# Nanobody variants against cold shock-like protein CspD

Target, cold shock-like protein CspD: MDIGIVKWFNNVKGFGFITSDVCEGDIFAHFSEIQAEGYRSLKVGQKVQFELVQGERGASASNITPISEKTL

Starting nanobody, numbered sequentially along the chain: QVQLVETGGGLVQPGGSLRLSCTASGFTEPPDMMRWVRQAPGKGLEWLSGIYVEIGNKTYADSVKGRFTISRDNAKNTLYLQMNSLQPDDTAVYFCAAAEFSMPRSSGSGGFKDYWGQGTQVTVSS

Modelled complex:
Amino acid sequence: MDIGIVKWFNNVKGFGFITSDVCEGDIFAHFSEIQAEGYRSLKVGQKVQFELVQGERGASASNITPISEKTL
Amino acid sequence: QVQLVETGGGLVQPGGSLRLSCTASGFTEPPDMMRWVRQAPGKGLEWLSGIYVEIGNKTYADSVKGRFTISRDNAKNTLYLQMNSLQPDDTAVYFCAAAEFSMPRSSGSGGFKDYWGQGTQVTVSS
């Protein structure tokens, strides 16, 4: 599991990108991979925990878990 | 009616170059992502490269990195693939594809629509 920051997310379209030190390029994030109750979207600057997937379509994130600022 | 039309395929010698074009029409707004996929004779589909239209970031399969370059003319809604250093195993039908994402309104099926062109033949042979 890696940690990243949401670069961009379109809440109407349900996709966006994460940046992380583990990957030089932008990491694709789809709403279906978000592991949060009541929240199926991400905000720019949001910290997330995720699993980097290197597939035939490039870098993407799975099991995306938002890191709550309230917990920190 | 959404249409994707590929052009620019043909016969080229090993080591040669080709530039493929894909013109998208019938979209009410630009697609969210466009990509190139190829199918060699008797083989499955192989994803090659993609571009996410709004922010312009690009992805490449390892098999084509350094040889192929994806680009897009936003005004013309036209996707390009510059292919250099072509070899016989690059012989395939090359497809353009576009995707639209949307959040589901309820617990129904998710928002993903995929559109495909008819393909253009690329043949690399001496």
């Amino acid at each position: 599991m890696d940690i990243g920051i949401v670069k961009w997310f379109n809440n109407v379209k349900g996709f966006g990108f994460i940046t992380s030190d583990v990957c030089e390029g932008d990491i694709f994030a789809h709403f279906s991979e978000i592991q949060a109750e009541g929240y199926r979207s991400l905000k720019v600057g949001q910290k997330v925990q995720f699993e980097l997937v290197q597939g035939e379509r490039g870098a993407s994130a799975s099991n995306i878990t938002p890191i709550s600022e309230k917990t920190l | 009616q959404v249409q994707l039309v590929e052009t620019g395929g043909g016969l080229v010698q090993p080591g040669g170059s080709l530039r493929l074009s894909c013109t998208a029409s019938g979209f009410t707004e630009p697609p969210d992502m466009m990509r190139w996929v190829r199918q060699a004779p008797g083989k499955g589909l192989e994803w090659l490269s993609g571009i996410y239209v709004e922010i312009g970031n690009k992805t490449y399969a390892d098999s084509v990195k350094g040889r192929f370059t994806i680009s897009r003319d936003n005004a013309k809604n036209t996707l390009y693939l510059q292919m250099n250093s072509l070899q016989p195993d690059d012989t395939a039908v090359y497809f353009c594809a576009a995707a639209e994402f949307s959040m589901p309104r309820s617990s129904g099926s998710g928002g993903f629509k995929d559109y495909w062109g008819q393909g253009t033949q690329v043949t690399v042979s001496s």

Every structure and binding outcome described here was predicted by computation rather than measured.

Round 1. Changing D to N at position 32, Y to R at 52 and S to T at 102 reduced predicted binding. The binder's D32 had formed a salt bridge with target K13, Y52 had rested on target F17 and F28, and S102 had shared a backbone hydrogen bond with K13. The variant could not be placed reliably, perhaps because it lacked both the charge and the ring.

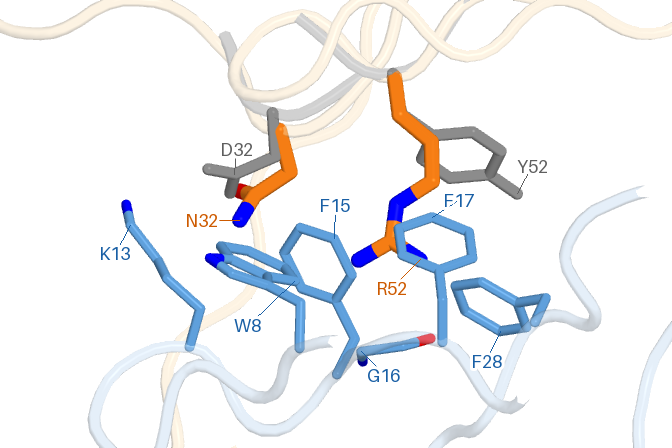
Y to R at 52 and D to N at 32, overlaid on the earlier pose near target K13, F15, F17 and F28, with old side chains gray, new ones orange and target residues blue. Here and below, any dashes link polar atoms that lie close in one sampled model; only those that persist from model to model count as bonds in the text.

Round 2. F to L at position 101 and M to F at 103, both in CDR3, gave a poorer predicted binder. F101 had lain against target K13, F15, F28 and H30, and M103 against target V12, G14 and F31. No dependable pose emerged, and leucine may have covered the aromatic patch less well.

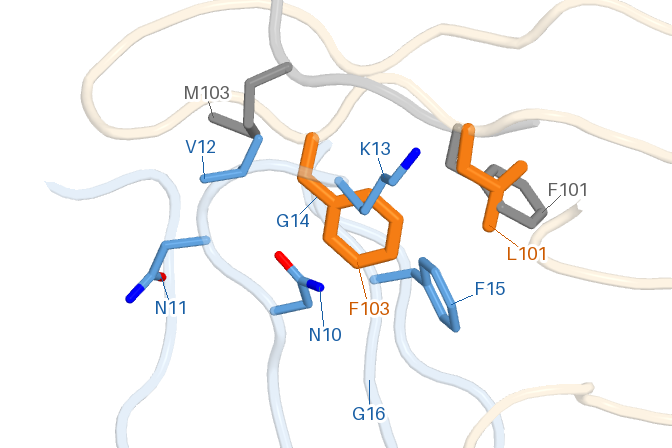
M to F at 103 and F to L at 101, overlaid on the earlier pose beside target V12 through F15.

Round 3. With I to L at position 55, S to R at 102 and M to F at 103, predicted affinity was lower. I55 in CDR2 had contacted target W8 and F17, but the new contacts were uncertain. F103 was shared with round 2, making it a suspect, though an unproven one.

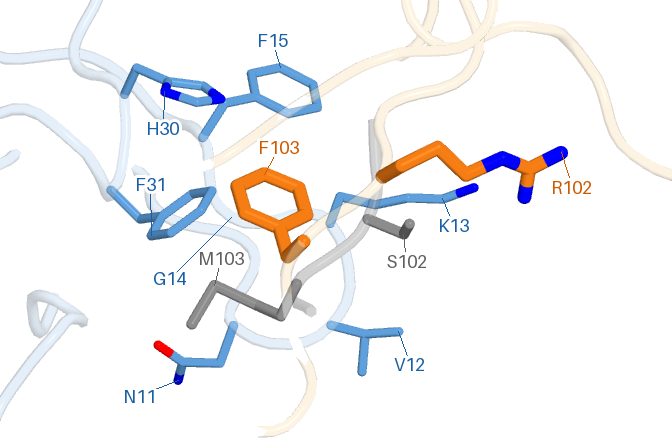
M to F at 103 and S to R at 102, overlaid on the earlier pose near target K13 and F31.

Round 4. F to Y at position 101 and S to K at 102 left predicted binding essentially unchanged, and neither was kept. Y101 retained target K13, F15 and F28 but lost H30. K102 lost the backbone hydrogen bond and only grazed target V12 and K13. A similar ring apparently preserved enough packing.

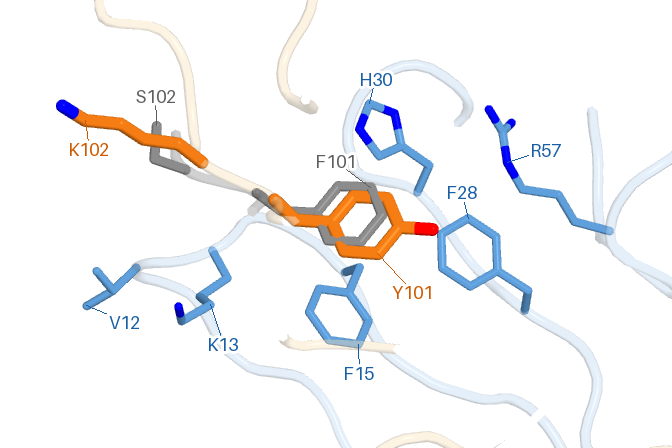
F to Y at 101 and S to K at 102, with target K13, F15, F28 and H30.

Round 5. E to N at position 54 and I to R at 55 were expected to reduce affinity. Both original residues had leaned on target W8, and I55 also on F17. The variant's placement was uncertain, but arginine's charge plausibly suited these rings poorly.

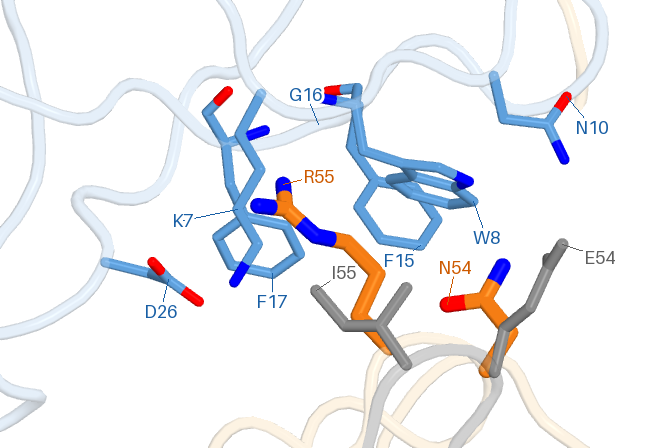
I to R at 55 and E to N at 54, overlaid on the earlier pose by target W8 and F17.

Round 6. The variant with Y to F at position 52 and M to W at 103 was inferior by the score. It removed a hydroxyl near target F17 and F28 and put a bulky ring where flexible methionine had met target V12, G14 and F31. Without a reliable pose, the cause stayed unclear.

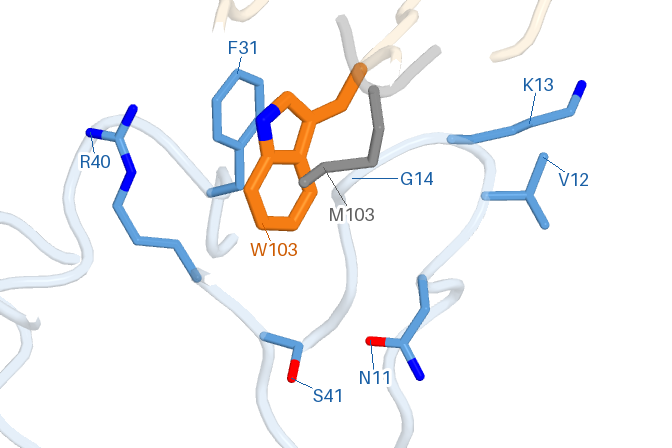
M to W at 103, with target V12, G14 and F31.

Round 7. Pairing F to L at position 101 with S to K at 102 lowered predicted affinity. No convincing complex was modelled. Only leucine in place of tyrosine separated this variant from round 4, suggesting that position 101 needed a ring against target F15 and F28.

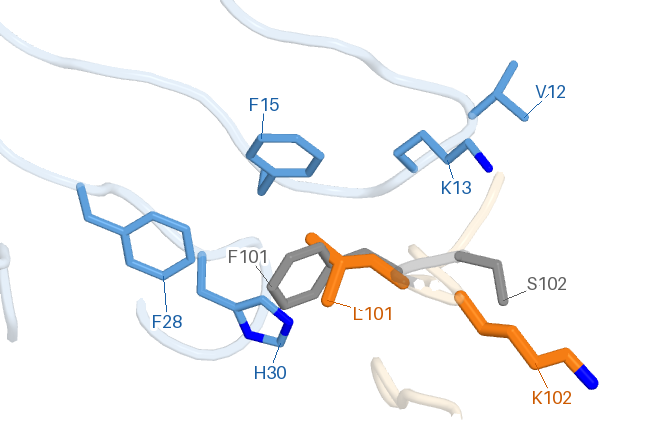
F to L at 101 and S to K at 102, overlaid on the earlier pose near target K13, F15 and F28.

Round 8. After M to H at position 103 and P to W at 104, predicted binding was reduced. Both original residues had touched target F31. The variant had no trustworthy pose, possibly because two aromatic rings crowded this stretch of CDR3. The starting design remained the current lead.

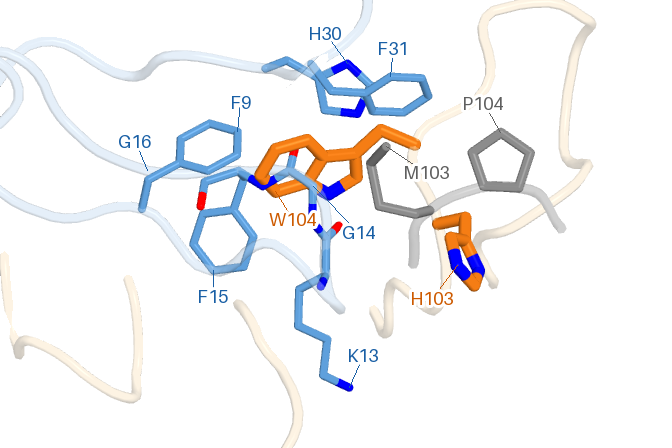
P to W at 104 and M to H at 103, overlaid on the earlier pose by target G14 and F31.

Round 9. M to Y at position 33 and A to S at 99 improved predicted binding, and this variant became the current lead. Neither old residue had made steady contact, nor did S99. Y33 in CDR1, however, hydrogen-bonded to the backbone of target E56 and lay against target R57, making it the likelier contributor. On that same target loop, binder R35 gained a salt bridge with E56, and binder W47 and Y52 gained hydrogen bonds to the backbone, although W47 lost contact with R57.

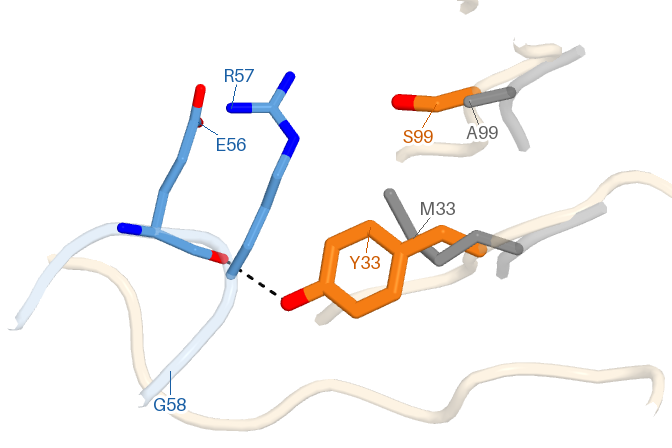
M to Y at 33 and A to S at 99, with target E56, R57 and G58.

Round 10. N to S at position 57 and F to W at 101 made a far poorer predicted binder. Binder N57 had hydrogen-bonded to target D26, while F101 had covered target K13, F15 and F28. Serine may have been too short and tryptophan too large, but no reliable pose was available to check.

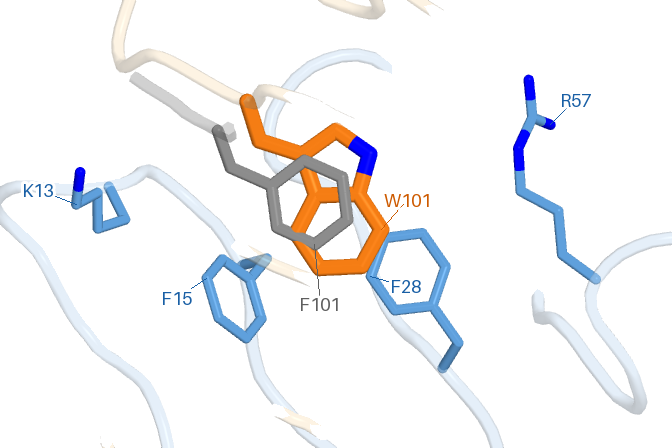
F to W at 101, with target K13, F15 and F28.

Round 11. With I to Q at position 55, S to P at 102 and M to I at 103, predicted affinity was much higher, and all three entered the current lead. Position 55 moved from target F17 to W8 and F15. Positions 102 and 103 gave up backbone hydrogen bonds to target K13 and V12. P102 instead nestled against target H30 and hydrogen-bonded to it through the backbone, while I103 touched target K13 rather than G14, F31 and Y39. Proline may have stiffened CDR3 in a favorable shape, though its effect was not isolated.

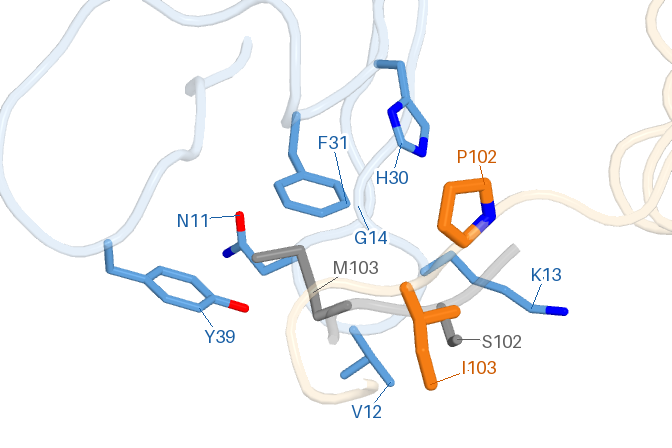
M to I at 103 and S to P at 102, with target K13, H30 and F31.

Round 12. T to L at position 59 and P to V at 104 sharply reduced predicted binding. T59 had only brushed target D26, whereas L59 pressed on G25 and D26, and binder N57 lost contact with target F17. P104 had fitted against target G14 and F31, but valine scarcely reached F31. The lost packing probably outweighed the gain.

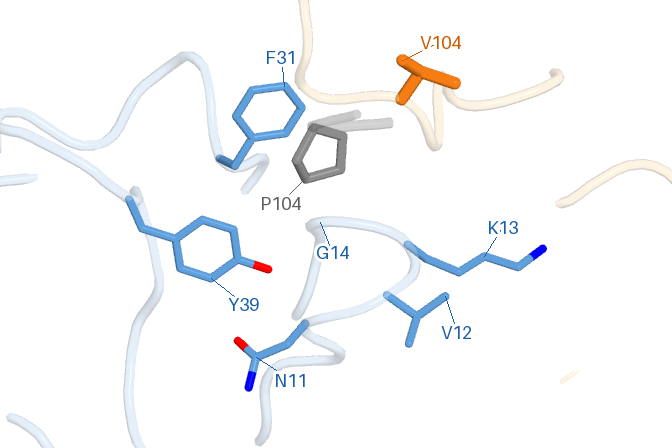
P to V at 104, with target G14 and F31.

Round 13. Q to L at position 55 and I to D at 103 produced a better predicted binder, which became the current lead. L55 kept target W8 and exchanged F15 for F17, a suitable setting for a hydrophobic side chain. D103 stayed against target K13, where its negative charge may have helped, though no salt bridge appeared. Binder R35 regained its salt bridge with target E56 and no longer sat close to the like-charged target R57.

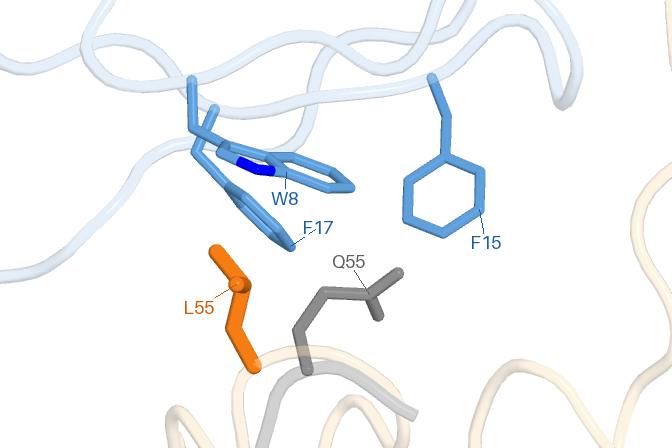
Q to L at 55, with target W8, F15 and F17.

Round 14. Y to F at position 52 and N to G at 57 were expected to reduce affinity greatly. Y52 had hydrogen-bonded to the backbone of target R57, and binder N57 to target D26. The variant could not be positioned with confidence, plausibly because both polar groups were gone.

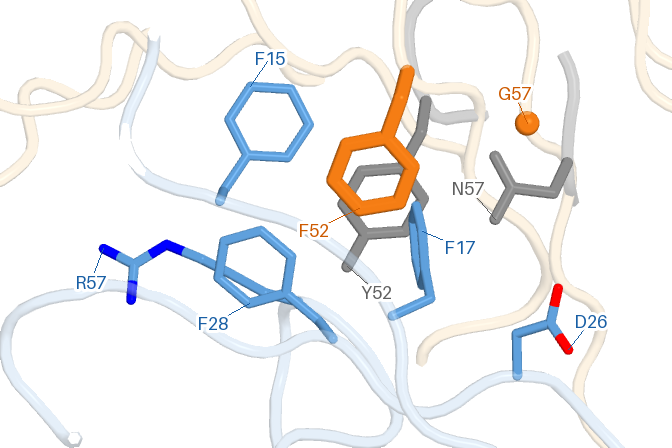
Y to F at 52 and N to G at 57, with target F17, D26, F28 and R57.

Round 15. Combining F to M at position 101 with D to Y at 114 was far inferior by the score. F101 had contacted target F15, F28 and R57, while D114 had sat near the similarly charged target E56. The new pose was uncertain, but losing the ring at 101 may have outweighed any relief of repulsion.

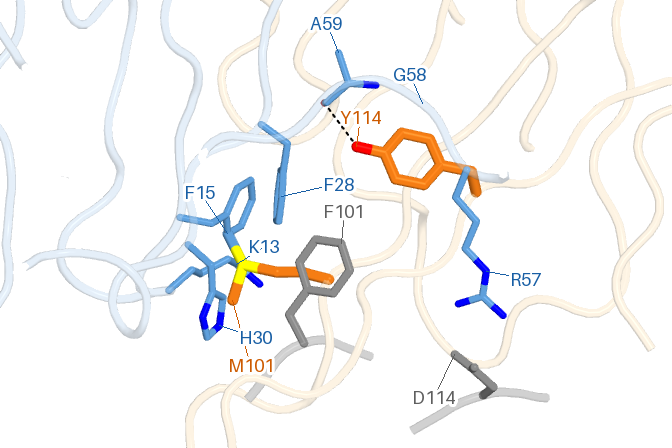
F to M at 101 and D to Y at 114, with target F15, F28 and R57.

Round 16. After Y to W at position 33 and L to Y at 55, predicted affinity was much lower. W33 kept target R57 but lost the hydrogen bond and packing with E56, and binder R35 and Y52 lost their polar links to that loop. Y55 stayed on target W8 and traded F17 for F15 and a hydrogen bond to N10, which apparently did not compensate.

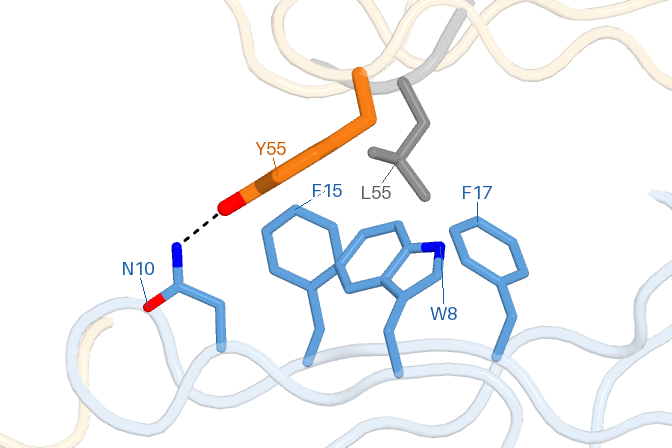
L to Y at 55, with target W8, N10, F15 and F17.

The best design came from round 13. It carried Y33, L55, S99, P102 and D103 and was a far better predicted binder than the start.

Final sequence: QVQLVETGGGLVQPGGSLRLSCTASGFTEPPDYMRWVRQAPGKGLEWLSGIYVELGNKTYADSVKGRFTISRDNAKNTLYLQMNSLQPDDTAVYFCAASEFPDPRSSGSGGFKDYWGQGTQVTVSS

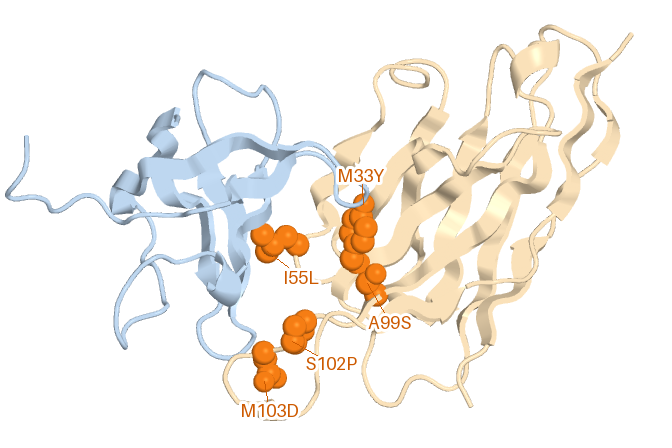
The final complex, with the target pale blue, the binder pale orange and side chains that differ from the start as orange spheres.

Overall, the predictions favored a binder that covered CspD's exposed aromatic residues. That meant a six-membered aromatic ring at 101 against target F15 and F28, tyrosine at 52 against target F17 and F28, and a medium-sized, uncharged residue such as leucine at 55 against target W8. Prolines at 102 and 104 suited target H30 and F31. They also favored polar links around this patch: binder Y33, R35, W47 and Y52 to the target's E56–G58 loop, binder N57 to target D26, and binder D32 and E54 to target K13.

The predictions disfavored variants with leucine, methionine or tryptophan at 101, aromatic residues at 103, arginine or tyrosine at 55, or replacements for Y33, Y52, N57 or P104. Because changes always came in groups, most of these preferences remained inferences, with the clearest evidence for keeping a ring at 101.